Notes on a nanobody against Holo-[acyl-carrier-protein] synthase, one variant at a time

The residue that stands out on this patch of the target is an arginine. It sits on a helix beside a tyrosine, with a loop carrying an exposed phenylalanine close by, so a binder here has to deal with a positive charge and greasy aromatic surface together. The target is Holo-[acyl-carrier-protein] synthase from Spirochaetia, the enzyme that loads the phosphopantetheine arm onto acyl carrier protein. The binder is a nanobody. All structures and binding effects described here were computed by a model that predicts the complex and judges its interface; none was measured.

Target sequence: MIHGIGVDIVHVPEFAAALKEPGTTFFQRYFSRVECDYCEFAPYDQRAYRYAVRYAAKEACLKALDGARIHSPAAFRFEYPEASVCKDEYGRPYFQFHGRLADYVSALQLQSRLSLSHTGDYAIAQVSMECVV

Starting nanobody: QVQLVESGGGLVQAGGSLRLSCAASGRISSNYRIGWFRQAPGKERDIVAAIYWSDGSTYYADSVKGRFTISRDNAKNTVYLQMNSLKPEDTAVYYCNAEKQTGYTWEPVDSWGQGTQVTVSS

Predicted structure:
Amino acid sequence: MIHGIGVDIVHVPEFAAALKEPGTTFFQRYFSRVECDYCEFAPYDQRAYRYAVRYAAKEACLKALDGARIHSPAAFRFEYPEASVCKDEYGRPYFQFHGRLADYVSALQLQSRLSLSHTGDYAIAQVSMECVV
Amino acid sequence: QVQLVESGGGLVQAGGSLRLSCAASGRISSNYRIGWFRQAPGKERDIVAAIYWSDGSTYYADSVKGRFTISRDNAKNTVYLQMNSLKPEDTAVYYCNAEKQTGYTWEPVDSWGQGTQVTVSS
Repeated sequence: MIHGIGVDIVHVPEFAAALKEPGTTFFQRYFSRVECDYCEFAPYDQRAYRYAVRYAAKEACLKALDGARIHSPAAFRFEYPEASVCKDEYGRPYFQFHGRLADYVSALQLQSRLSLSHTGDYAIAQVSMECVV
Repeated sequence: QVQLVESGGGLVQAGGSLRLSCAASGRISSNYRIGWFRQAPGKERDIVAAIYWSDGSTYYADSVKGRFTISRDNAKNTVYLQMNSLKPEDTAVYYCNAEKQTGYTWEPVDSWGQGTQVTVSS
């Protein structure tokens, strides 16, 4: 049973500029240590894309969680690093949830699906949240 | 700033081995990592391997994992790339570069050197 669906699109050059702002808290606010390590093990010109698509994934995740709460306020404050984007041994993206978000997802018996893509100047993420038995 | 000089390239037959050296002119602090990169003709420069100075941990590109080994000699202020089971697709100019950790990211501290040519014949 679908609980919610989310999509987000990021303009990579604008996102890259935000990452370079002096004194930024962007990395701390939006990414886990594991995600930073993955994004930083890339050619210099590819690092911004890796961050951008992960940011899109977290925004899409938030939207998917809110899908069942139309006309209702958010259930709790969404902490972006708690939705860590990982890759399996075949390169497929998935979420590893931590902290309060993990407790929330577990209590509702939700399972996420994540798809990522980019072309030209844009990165996109799609997330579905499903209630499982 | 730390200056790095690559050496040890050459012509080798497929299946052969080479060891590249990256000699640093200055002290390498614990907040640095040293990376090996390569650029084949007509292609973008790509990261091959990295070694983190703080704890000596290493990372490898999938295309070289199990064949290449990055290591360091703190006394000689030198980083090595041992390349075994070489393939024609490993043919490239190889560069080393130092990156300094700034919060969660890594930034280059020097310009690219001349590099060292590795050519693998079939």

Numbering runs sequentially along each chain, not by an antibody scheme. The arginine is target Arg47 and the tyrosine is target Tyr44. In the starting model, binder Glu99 in CDR3 formed a salt bridge with Arg47 and also touched Tyr44. Further along CDR3, Tyr104 and Thr105 lay against target Phe27, Trp106 lay on target Glu40, and Pro108 rested on Tyr44. Binder Arg33 in CDR1 hydrogen-bonded to the backbone of Glu40, while Tyr59 in CDR2 and framework Ile47 covered target Phe41.

The first variant combined E99G and T105G, both in CDR3. Glu99 held the salt bridge to target Arg47, and Thr105 packed against target Phe27 and Glu40. Computed binding went down. The model gave no trustworthy placement for the new residues, so there were no new contacts to read. Glycine has no side chain to carry a charge or fill space, which probably hurt, but the two swaps were not separated.

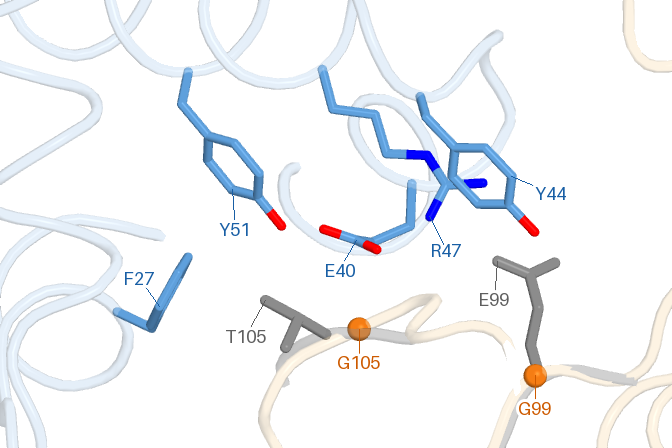
E99G and T105G laid onto the parent's pose, near target Phe27, Glu40, Tyr44, Arg47 and Tyr51, with the old side chains gray, the new ones orange and the target's residues blue. Each close-up shows one of several predicted models, with close polar atoms joined by dashes; the text counts only contacts that most of the models share.

The second variant paired E99L with P108F. Glu99 again stood to lose its contacts with Arg47 and Tyr44, and Pro108 its packing on Tyr44. This one came out behind in the prediction, again without a dependable pose. Leucine cannot pair with an arginine's charge, a likely part of the problem, though the bulkier Phe108 may have contributed.

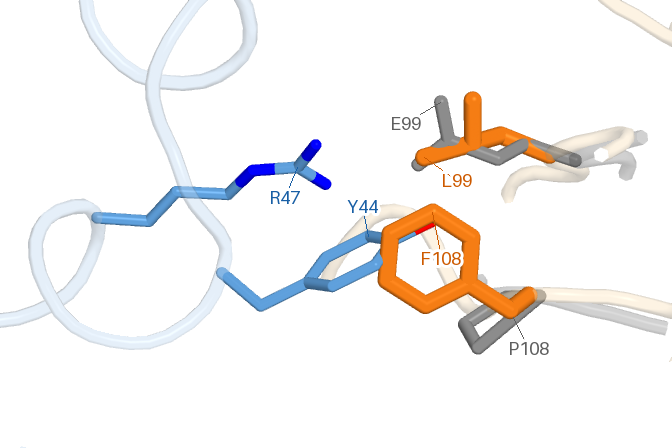
E99L and P108F laid onto the parent's pose, near target Tyr44 and Arg47.

R33K came third, alone. Binder Arg33 hydrogen-bonded to the backbone of target Glu40 and sat close to Arg47, a like charge. Predicted binding was stronger, so Lys33 was carried into the parent. Lys33 itself kept the same contacts. The changes were elsewhere: binder Phe37 now packed on target Pro43, the backbone of binder Arg45 hydrogen-bonded to target Gln46, and Ala50 reached Phe41, while Asn97 lost its hydrogen bond to Tyr44 and Glu99 its packing there. The gain may reflect this small resettling, since the swapped residue's own contacts don't explain it.

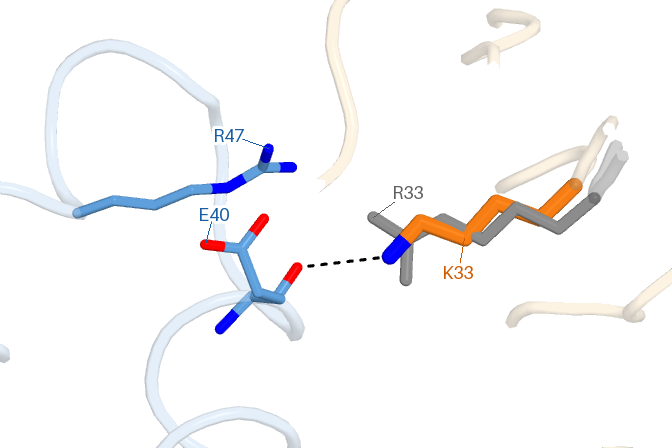
R33K, near target Glu40 and Arg47.

P108R then tested the proline resting on target Tyr44. The result was a large predicted loss, with no reliable position for Arg108. A long, charged side chain is probably a poor replacement for a compact, nonpolar one against this tyrosine.

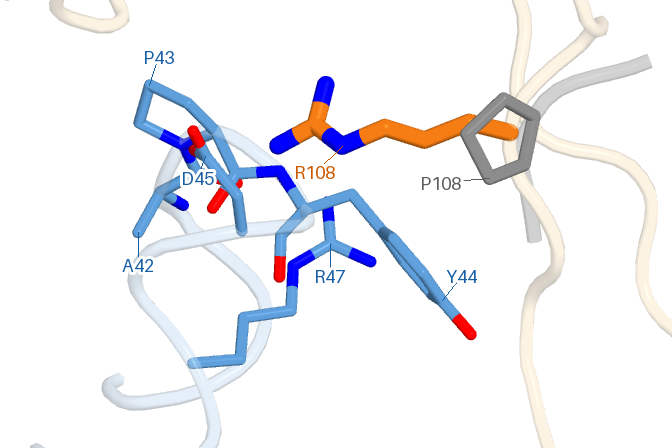
P108R laid onto the parent's pose, near target Ala42, Pro43, Tyr44, Asp45 and Arg47.

The fifth variant carried Y104T and E107T. In the parent, Tyr104 packed on target Gln28 and Arg33, while its CDR3 neighbor Glu107 made only marginal contact with Tyr44. Computed binding went down sharply. With two swaps together and no settled pose, the contacts could not say which one was responsible, or why.

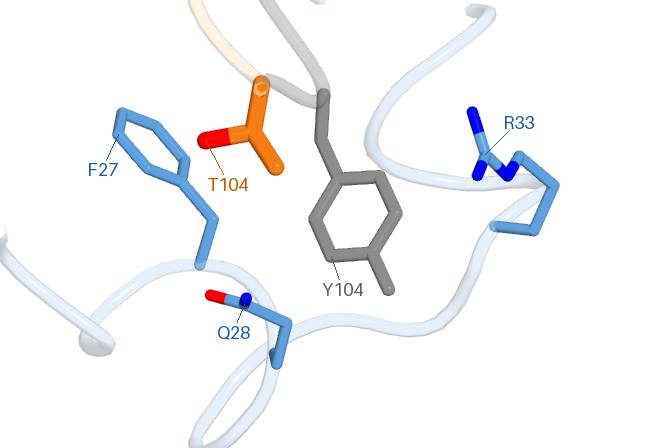
Y104T laid onto the parent's pose, near target Phe27, Gln28 and Arg33.

E99R reversed the charge of the residue that paired with target Arg47. The variant came out far behind in the prediction, and the model could not place Arg99 with confidence. The simplest inference is repulsion: a salt bridge was replaced by two positive charges facing each other.

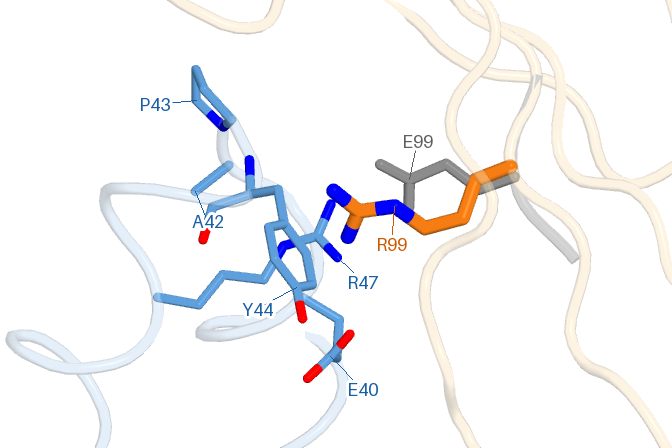
E99R laid onto the parent's pose, near target Glu40, Ala42, Pro43, Tyr44 and Arg47.

Y59K moved the attention to CDR2, where Tyr59 packed on target Phe41. Here predicted binding was stronger, and Lys59 joined Lys33 in the parent. Lys59 still packed on Phe41 and added a hydrogen bond to the backbone of target Asp37, although Ala50 lost its contact with Phe41. Lysine has a long nonpolar stretch ending in a polar, charged group, so it could plausibly serve both neighbors.

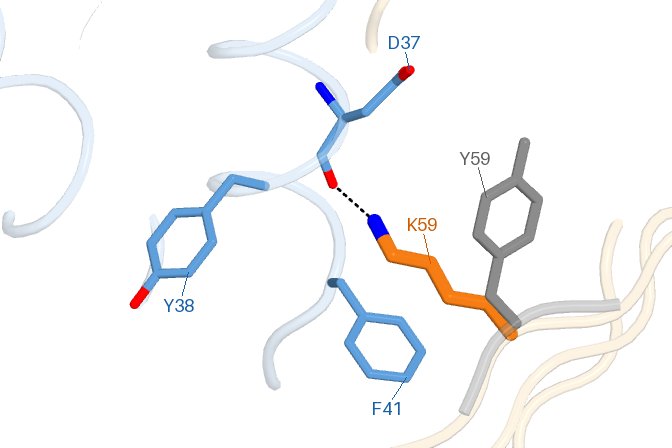
Y59K, near target Asp37, Tyr38 and Phe41.

The eighth variant joined W106D to E107F. Trp106 packed on target Glu40, and its backbone hydrogen-bonded to Glu40 and Arg47; Glu107 was still at the margin of Tyr44. It gave a steep predicted loss and no usable pose. Aspartate gives up the broad aromatic surface and brings a negative charge toward Glu40, which may be the cause, but E107F was not tested separately.

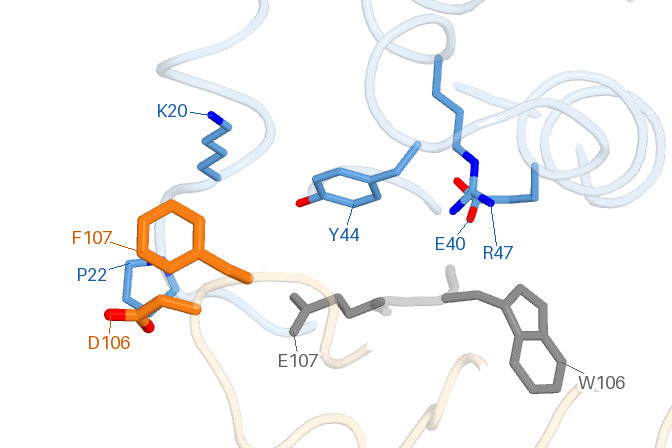
W106D and E107F laid onto the parent's pose, near target Lys20, Pro22, Glu40, Tyr44 and Arg47.

P108D returned to the proline on target Tyr44, this time with a small, negatively charged side chain. Predicted binding was much weaker, with Asp108 left without a clear position. Having Arg47 nearby evidently did not rescue it. Loss of the nonpolar contact with Tyr44 is the likely reason, and it would fit P108R as well.

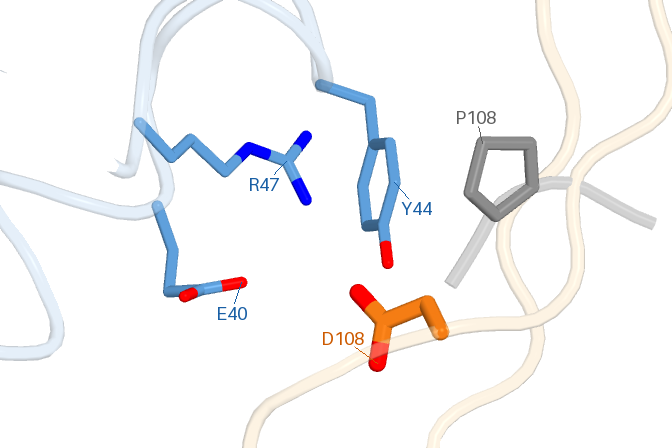
P108D laid onto the parent's pose, near target Glu40, Tyr44 and Arg47.

E107K flipped the charge of the residue at the edge of target Tyr44. Computed binding held level, and the parent was kept. Lys107 grazed Tyr44 much as Glu107 had, which suggests that the side chain here carries little of the interface.

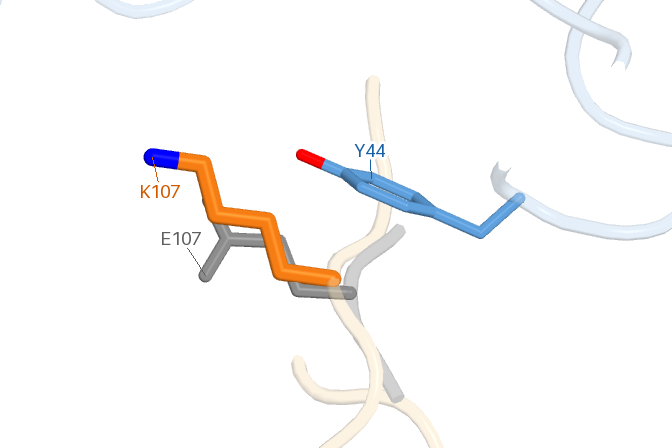
E107K, near target Tyr44.

K59L replaced the CDR2 lysine that packed on target Phe41 and hydrogen-bonded to the backbone of Asp37. The variant showed a predicted loss. Leu59 still packed on Phe41, but the hydrogen bond was gone, as expected for a side chain that cannot form one. That missing bond is the likely reason.

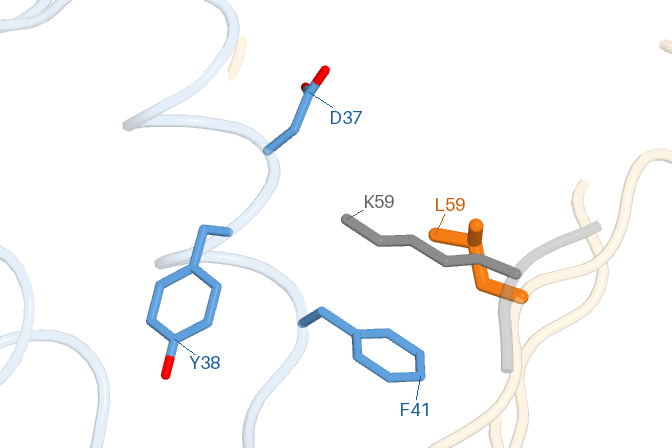
K59L, near target Asp37, Tyr38 and Phe41.

The twelfth variant put K59W together with Y104H. Lys59 had the contacts just described, and Tyr104 now packed on target Gln28, Arg33 and Cys36. Computed binding fell a long way, with no firm pose for either new residue. Tryptophan cannot supply lysine's charge, which may have mattered, but the effect of histidine could not be separated from it.

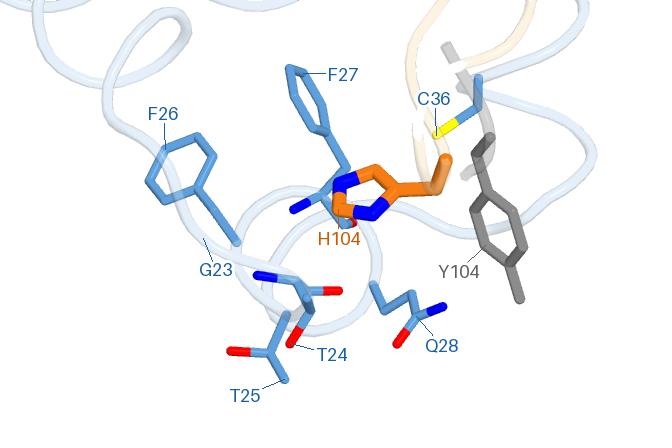
Y104H laid onto the parent's pose, near target Gly23, Thr24, Thr25, Phe26, Phe27, Gln28 and Cys36.

Y104P tried the same CDR3 position by itself, removing the aromatic ring that lay over target Gln28, Arg33 and Cys36. The prediction put it about even with the parent, which stayed in place. Pro104 packed on Phe27, Gln28 and Cys36, so one set of nonpolar contacts seems to have stood in for another.

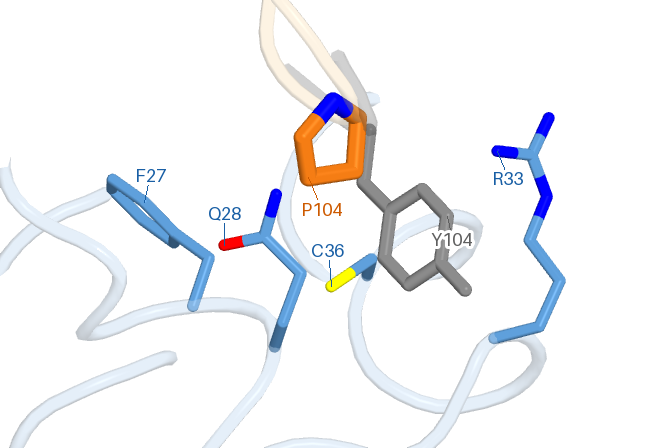
Y104P, near target Phe27, Gln28, Arg33 and Cys36.

The fourteenth variant combined K33R, which restored the original CDR1 arginine, with Y104R. Lys33 hydrogen-bonded to the backbone of target Glu40, and Tyr104 had the packing already described. It came out ahead in the prediction, so both arginines entered the parent alongside Lys59. Arg33 repeated the contacts of Lys33. Arg104 packed on target Arg33 and Cys36 and gained a hydrogen bond to the backbone of Phe31. That new bond is a reasonable explanation, but neither swap was tested alone on this parent.

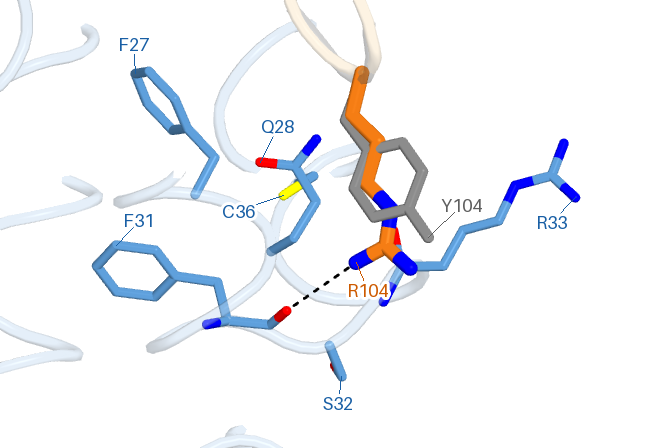
Y104R, near target Phe27, Gln28, Phe31, Ser32, Arg33 and Cys36.

K59Y and P108Q were made together. In this parent Lys59 packed on target Phe41, with the Asp37 hydrogen bond no longer seen, and Pro108 packed on Tyr44. There was a heavy predicted loss, and neither residue was placed reliably. Glutamine swaps a nonpolar side chain for a polar one against Tyr44, a plausible contributor, but the share due to Tyr59 is unknown.

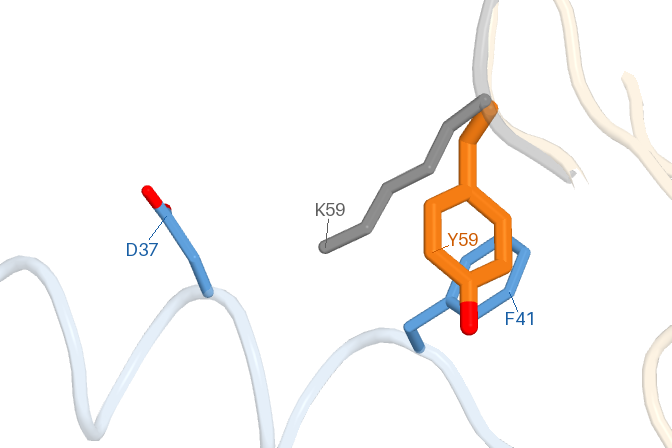
K59Y laid onto the parent's pose, near target Asp37 and Phe41.

E99F offered an aromatic ring in place of the acid paired with target Arg47. Predicted binding was far weaker, and Phe99 had no convincing pose. An uncharged ring probably cannot make up for the lost salt bridge, even with Tyr44 close by.

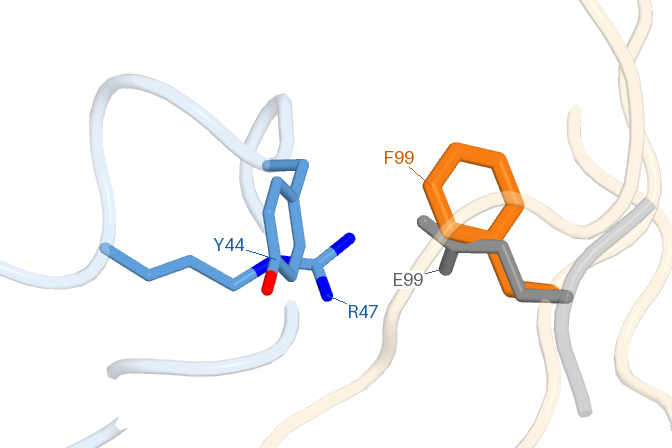
E99F laid onto the parent's pose, near target Tyr44 and Arg47.

E99Y kept the ring but added a hydroxyl, again at the cost of the salt bridge to target Arg47. Computed binding dropped severely, and Tyr99 could not be placed with confidence. The hydroxyl adds polarity but not the negative charge, so the same inference holds.

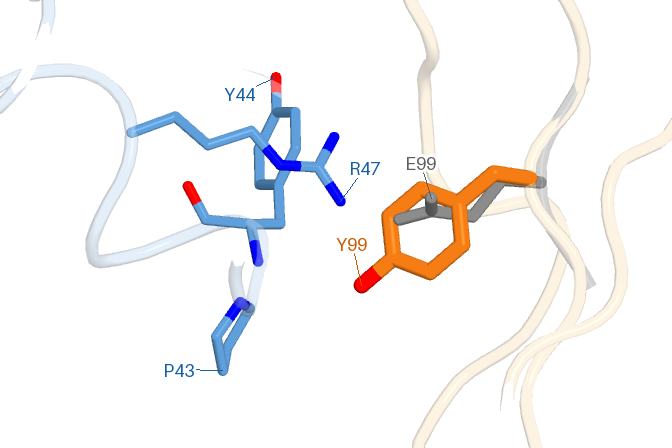
E99Y laid onto the parent's pose, near target Pro43, Tyr44 and Arg47.

The best design overall was therefore the fourteenth variant, which differed from the starting nanobody by Y59K and Y104R. Its predicted binding was far stronger than the start's.

Best design: QVQLVESGGGLVQAGGSLRLSCAASGRISSNYRIGWFRQAPGKERDIVAAIYWSDGSTKYADSVKGRFTISRDNAKNTVYLQMNSLKPEDTAVYYCNAEKQTGRTWEPVDSWGQGTQVTVSS

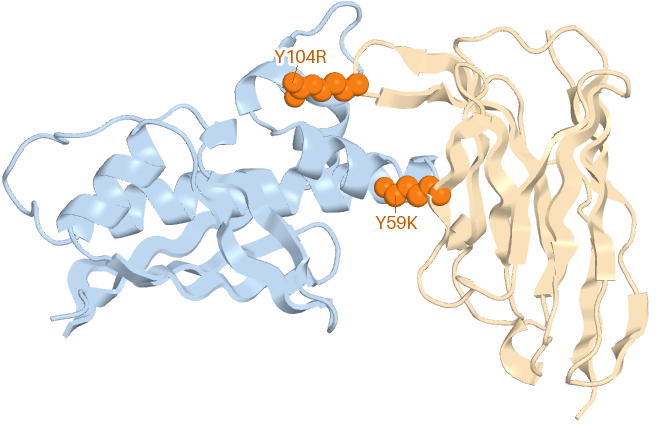
The whole final complex, with the target pale blue, the binder pale orange and the side chains that differ from the start shown as orange spheres.

What does this target want from a binder, as far as the predictions go? Above all, they favor an acid at binder position 99, facing target Arg47. Arginine, phenylalanine and tyrosine each failed badly there alone, and glycine and leucine did worse in paired variants. At 108 they favor a compact, nonpolar proline against Tyr44: arginine and aspartate were both costly alone, and phenylalanine and glutamine also appeared in losing pairs. At 59 they favor a side chain that can cover Phe41 and still offer a polar end near Asp37. Lysine beat tyrosine and leucine in single swaps.

Position 104 was more forgiving, since proline matched tyrosine. Arginine, reaching the backbone of Phe31, looks best, with the caution that it arrived with K33R. At 33, either lysine or arginine can hold the backbone of Glu40. Trp106 is probably worth keeping over Glu40, and Thr105 against Phe27, though each was changed only in company. Position 107 tolerated a charge reversal and looks like a place for other needs. The main things to avoid are a positive or uncharged side chain facing Arg47, and a charged one pressed on Tyr44 in place of the proline.